Designing a minibinder against a Periophthalmus magnuspinnatus C-type lectin domain

The target is a C-type lectin domain-containing protein from Periophthalmus magnuspinnatus.

Target sequence, which may be one domain of the protein: SQKFTYISLLFGAIVFKLSCLKRACVGLCLADDCCPDGWSHFGSRCFMFFRKPKTWIDAELSCIEIGGNLASIHSSDDNQFIQDTVLRLTGSHWRVWIGGHDGVEEGVWQWTDGSPFDFNHWNYGEPNNFRGEHCLVMNWGAHLWSDYRCTYRLPYMCSSRPVPKTRTRH

Starting binder sequence: DSADEIRLILINMLMAVKQGKMNPKILKQFQEEFSKAIAESDLPPEEIEELISLFNKTVKLYRKREAEKQ

This is the structural model for those sequences.
């Protein structure tokens, strides 16, 4: 990696930037902190938006199949990144499933990836504990969070940890 | 409604698997609760098929995680 830094002044930085500009970051993982093709790196995580609407549990299971979970959010920066990604990809503030739920115990919110529920971005008066709304939707109302019926089909955001390049994903 | 109730069962089941709280006894309890809820529902066949598919996917996840503990 030290030699890559020196070469960056001449070749490495240009090569890496050009590779990323061509969506060809696949195979250019220089550390354990890289994302698979099609995923966006932010902070210590990889994120990917899926337009095909799914119920919340189907969305979570789909994220699991590709090595992730529905996204958890731990800061305003995380939240802003996900909102900006949805806006960039759809041209609008689409409602999106993320990994929050209180299905195990009403009023006790958890993330599906097991991380602490240490940040929230609830709309005023949310969650309202309305019966049947146990799943967390982003971009409801004033573009904040709401509890929502898990049976609705929505686009969704997956997140995962970066993975070593040497492993087969099949 | 029946779909909401059944999906809540599935969410609880999935969380039990992910939190390492699932075992054969608890799985059997989920199977019985799920089967009862399906049998008591008025849901269309295509929705029942979707719910069964989600249940089966959750069981497969459990089995995969158990195999990885070896």

All structures here are computed, and every effect on binding is a prediction that no experiment has checked.

Trial 1 changes Leu14 to Asn in the binder's first helix, where the leucine rests against target Ile57, Glu60 and Leu61. This is expected to reduce affinity, so the starting design remains the incumbent, the best design so far. The binder shifts its pose, with Asn14 touching target Ile64 and hydrogen bonding to Asn69. A polar amide probably covers this largely nonpolar patch poorly.

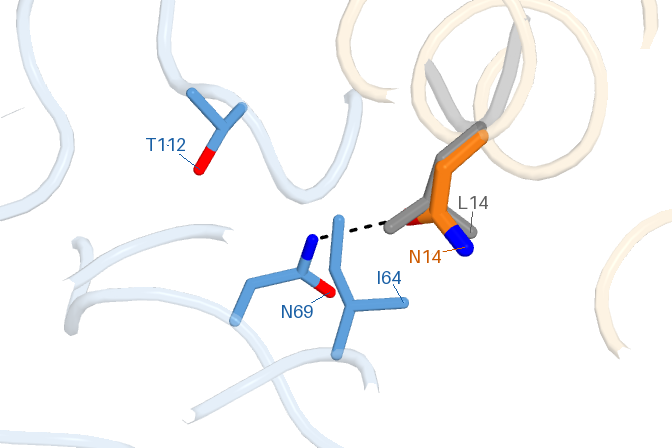
Leu14 (gray) to Asn (orange), with the old binder laid onto the new pose and target Ile64, Asn69 and Thr112 in blue. The close-ups each come from a single predicted structure, whose polar contacts are dashed; a bond that most other predictions lack is treated as absent in the text.

Trial 2 changes Asn23 to Thr at a binder loop position with no lasting target contact. Predicted affinity is essentially unchanged, and the incumbent stays. Threonine finds no regular partner either, which likely explains the indifference.

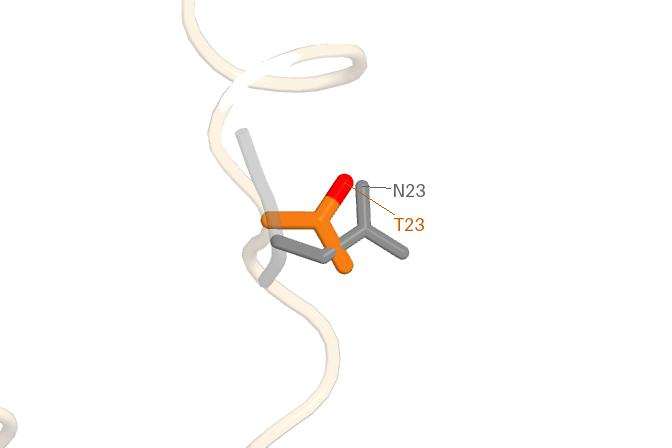
Asn23 to Thr, with no target residue near enough to draw.

Trial 3 changes binder Leu14 to Phe, again beside target Ile57, Glu60 and Leu61. A large reduction in affinity is expected, and leucine stays. The binder can no longer be placed reliably. Taken with the asparagine result, this suggests a site that needs a nonpolar side chain but cannot accommodate a rigid ring.

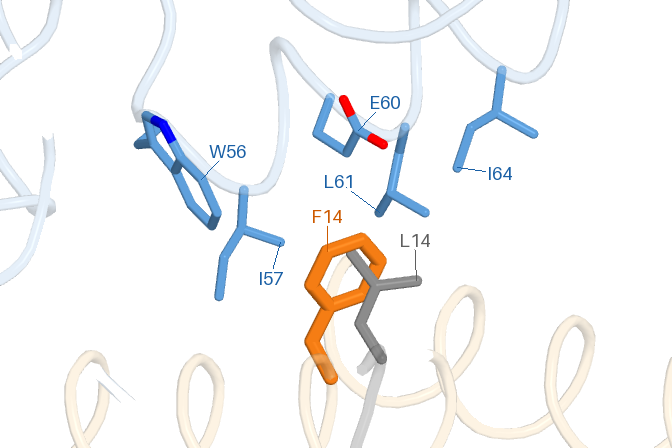
Leu14 to Phe, with target Trp56, Ile57, Glu60, Leu61 and Ile64.

Trial 4 makes two binder changes, Lys18 to Leu in the first helix and Leu61 to Met in the third. The lysine forms a salt bridge with target Glu60 and lies against Thr112, hydrogen bonding to its backbone; binder Leu61 touches target Ile64. Affinity is expected to hold level, and neither change is kept. Both new residues contact target Ile64, while target Ile57 trades binder Leu14 for Leu10 and Ile11. Nonpolar contact may offset the lost polar bonds, though the two changes cannot be judged separately.

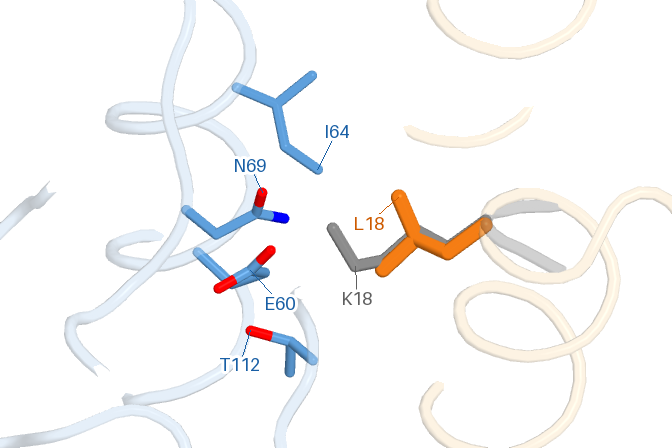
Lys18 to Leu, with the old binder laid onto the new pose, beside target Glu60, Ile64, Asn69 and Thr112.

Trial 5 changes Leu8 to Ala in the binder's first helix, where leucine covers target Gly103 and His134. The change is expected to reduce affinity sharply and is dropped. No dependable binding arrangement emerges, perhaps because a methyl group cannot reach across that surface.

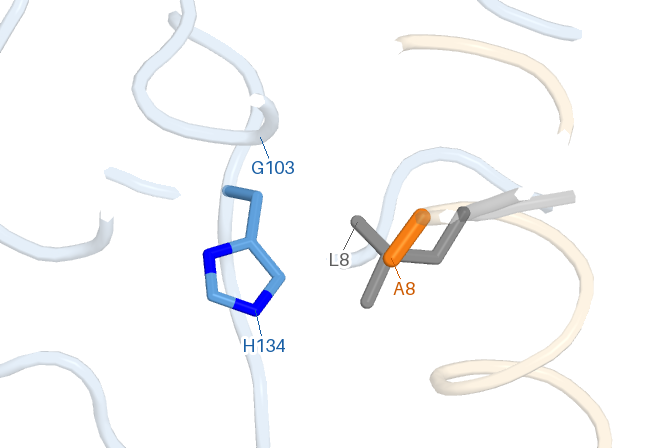
Leu8 to Ala, with target Gly103 and His134.

Trial 6 changes binder Lys18, the partner of target Glu60 and Thr112, to Ala. Expected affinity falls steeply, so lysine remains. The binder's placement becomes uncertain. Since leucine is tolerated here in trial 4, albeit with a second change, the position may need a sizeable side chain more than it needs charge.

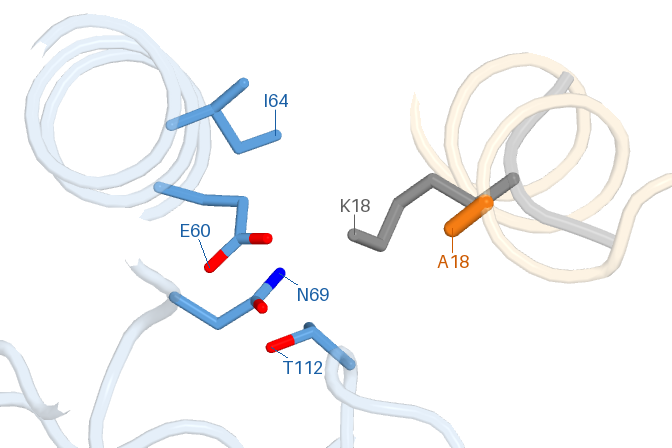
Lys18 to Ala, with target Glu60, Ile64, Asn69 and Thr112.

Trial 7 changes Thr58 to Met in the binder's third helix, where threonine grazes target Leu61. This is expected to reduce affinity greatly, and the incumbent stands. Methionine only brushes target Ile57. Binder Leu14 loses contact with that residue, while binder Ile11 gains it along with target Gly103. The longer chain may disturb neighboring packing, but the contacts do not explain so large a loss.

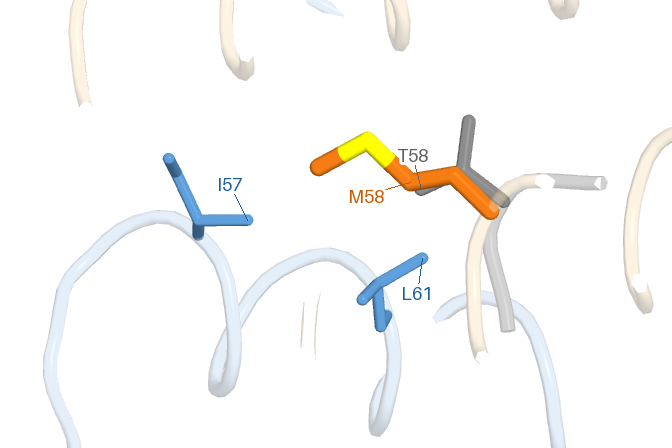
Thr58 to Met, with target Ile57 and Leu61.

Trial 8 changes Ile11 to Phe in the binder's first helix, where isoleucine nestles against target Trp56 and Cys150. The prediction is for much reduced affinity, and isoleucine stays. The ring reaches target Trp56, Ile57, His101 and Gly103, but binder Leu8 loses target Gly103 and His134, and binder Arg7 loses its hydrogen bond to target Thr55. The extra bulk appears to win contacts at its neighbors' expense.

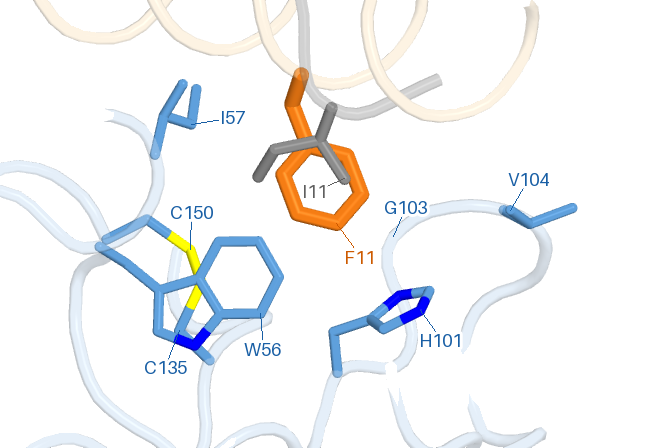
Ile11 to Phe, with target residues including Trp56, Ile57, His101 and Gly103.

Trial 9 changes Asn12 to Gln in the binder's first helix, where asparagine hydrogen bonds to the backbone of target Gly103. This is expected to enhance affinity, and the variant becomes the incumbent. Glutamine makes the same bond, so the contacts alone do not explain the gain; its extra methylene may allow a more comfortable geometry.

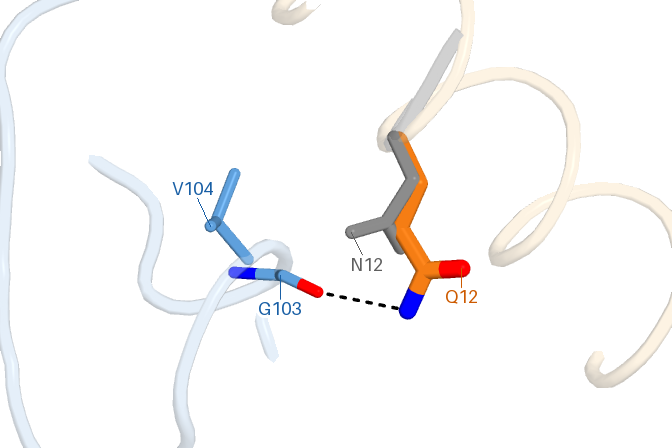
Asn12 to Gln, with target Gly103 and Val104.

Trial 10 changes binder Leu8 to Tyr and Ile11 to Val. The leucine touches target Gly103 and His134, and the isoleucine target Trp56 and Cys150. Together they are expected to reduce affinity markedly, and both are discarded. No trustworthy pose results. Tyrosine could be too bulky or valine too small, and this trial cannot distinguish the two.

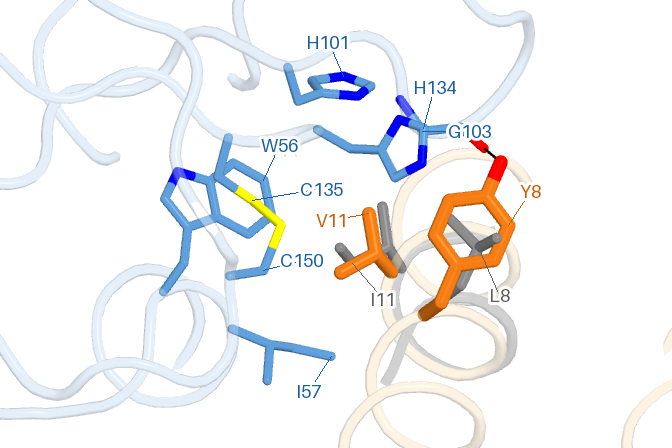
Leu8 to Tyr and Ile11 to Val, with target residues including Trp56, Gly103, His134 and Cys150.

Trial 11 changes Leu54 to Tyr in the binder's third helix, where leucine leans on target Asp58. Affinity is expected to drop considerably, leaving the incumbent in place. How this variant docks is unclear, but a large ring plausibly crowds the facing target helix.

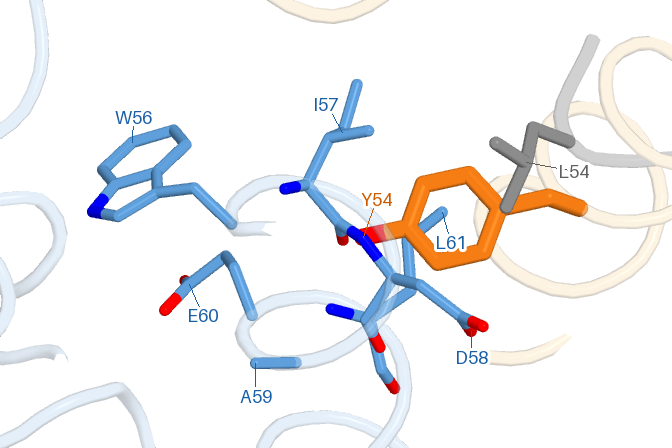
Leu54 to Tyr, laid onto the earlier design's pose, with target Trp56 through Leu61.

Trial 12 changes Lys57 to Arg in the binder's third helix. The lysine forms a salt bridge with target Asp58 and touches target Leu61. Arginine is expected to enhance affinity greatly and is carried forward. It keeps both contacts and adds a salt bridge to target Glu65 and a hydrogen bond to Ser62, while binder Leu54 gains target Ile57. The broad guanidinium group probably spans polar partners that lysine's single amine cannot reach at once.

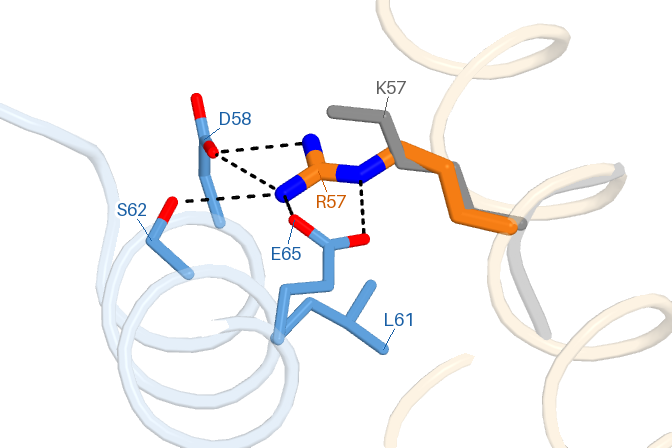
Lys57 to Arg, with target Asp58, Leu61, Ser62 and Glu65.

Trial 13 changes Arg7 to His and Gln19 to Phe, both in the binder's first helix. The arginine touches target Thr55 and Thr151, hydrogen bonding to the former, while the glutamine skims target Gln110. Enhanced affinity is expected, and both changes join the incumbent. His7 retains only target Thr151, Phe19 lies against target Gly114, and binder Asp4 gains a hydrogen bond to Thr151. Binder Glu50 also no longer sits close to the like-charged target Asp58. The ring's new contact or eased charge repulsion could contribute, but neither change can be credited alone.

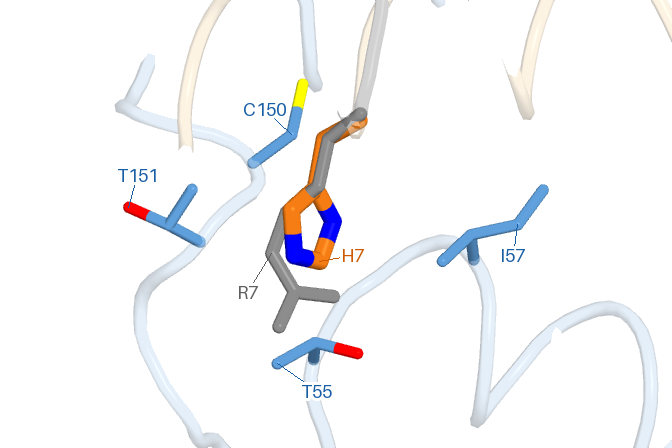
Arg7 to His, with target Thr55, Ile57, Cys150 and Thr151.

Trial 14 changes Ala3 to Leu early in the binder's first helix, where alanine just reaches target Thr151. No appreciable shift in affinity is expected, so alanine stays. Leucine contacts Thr151 more fully and binder Ile11 gains target Ile57, yet added packing at this edge seems to be worth little.

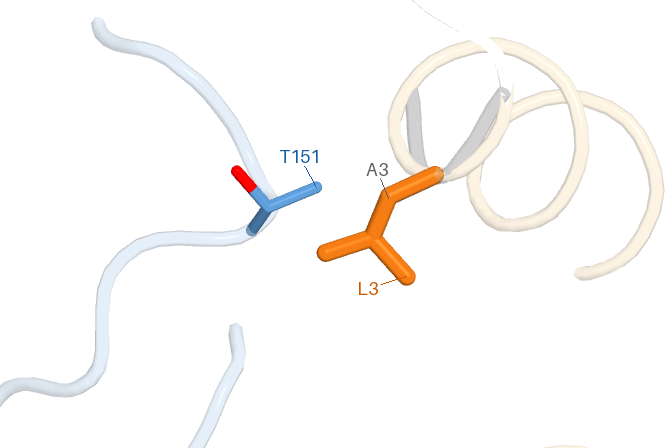
Ala3 to Leu, with target Thr151.

Trial 15 changes Glu50 to Phe in the binder's third helix, where glutamate forms a salt bridge with target Arg153. Predicted affinity is about the same, and the incumbent is retained. The ring meets target Thr55 and Asp58, while the salt bridge and the hydrogen bond from binder Asp4 to target Thr151 disappear. The gains and losses may cancel.

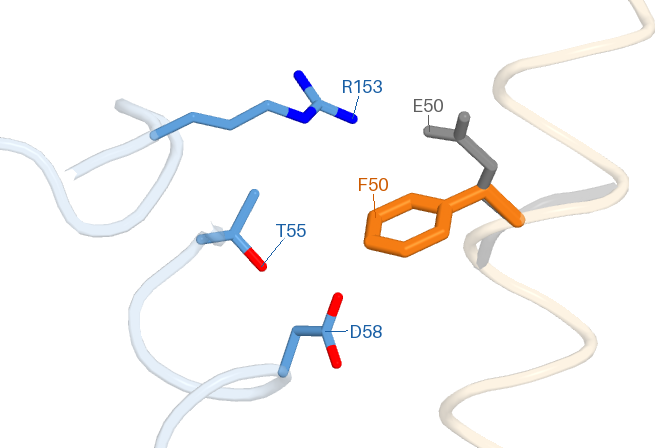
Glu50 to Phe, with target Thr55, Asp58 and Arg153.

Trial 16 changes binder Ile11 to Val on its own, at the position touching target Trp56 and Cys150. Affinity is expected to remain similar, and the change is not adopted. Valine keeps Trp56 but loses Cys150, and binder Leu10 picks up target Ile57. This tolerance points to tyrosine as the likelier problem in trial 10, although the incumbent has changed since then.

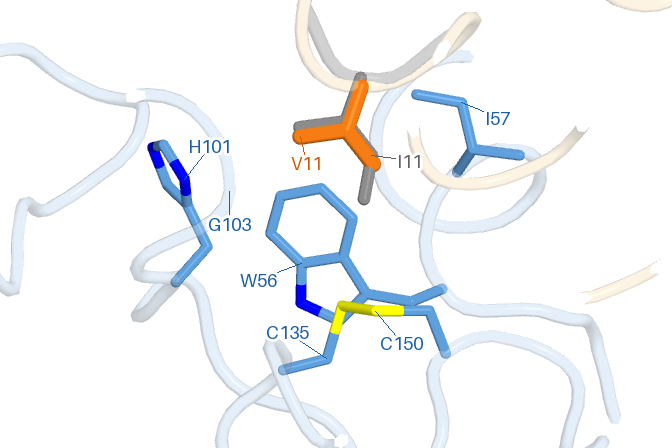
Ile11 to Val, with target residues including Trp56, Ile57 and Cys150.

Trial 17 changes binder Ala3, in glancing contact with target Thr151, to Ser. The expected effect on affinity is neutral, and alanine remains. Serine's contact is just as faint, consistent with a peripheral position.

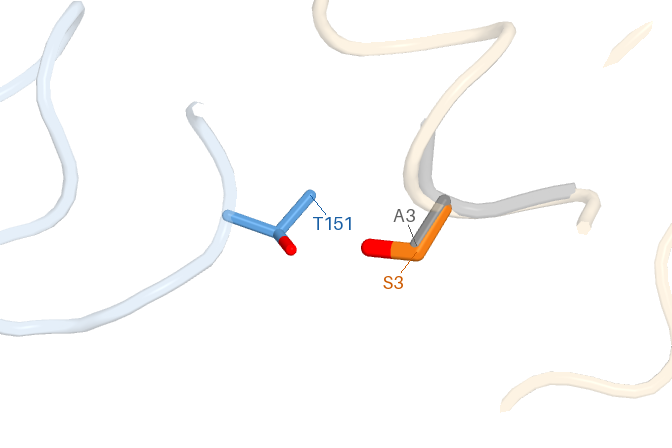
Ala3 to Ser, with target Thr151.

The best design overall comes from trial 13 and carries Arg7 to His, Asn12 to Gln, Gln19 to Phe and Lys57 to Arg. Its interface is modeled with confidence, and its predicted affinity is far above that of the starting design.

Final binder sequence: DSADEIHLILIQMLMAVKFGKMNPKILKQFQEEFSKAIAESDLPPEEIEELISLFNRTVKLYRKREAEKQ

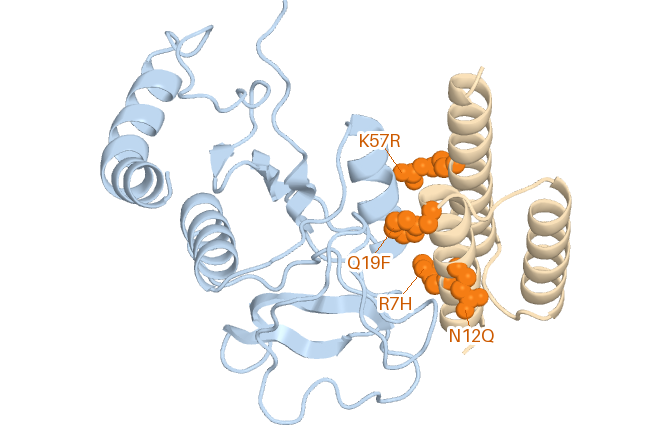
The whole final complex, with the target pale blue, the binder pale orange and side chains that differ from the start as orange spheres.

For this target, the predictions favor medium-sized aliphatic side chains at the center of the interface: binder Leu8 against target Gly103 and His134, Ile or Val at binder position 11 against target Trp56, and binder Leu14 and Leu54 along the target helix bearing Ile57 and Leu61. Binder Met15 covers target His101, Val104 and Thr112, though no trial varies it.

Around that center, they favor long polar side chains: binder Gln12 for the target Gly103 backbone, Lys18 for target Glu60 and Thr112, and especially Arg57 for target Asp58, Ser62 and Glu65. Binder His7 and Phe19 are favored as a pair, while positions 3, 23 and 50 tolerate the changes tried. The predictions argue against the aromatic replacements tried at binder positions 11, 14, 54 and probably 8, and against alanine at 8 or 18, asparagine at 14 and methionine at 58.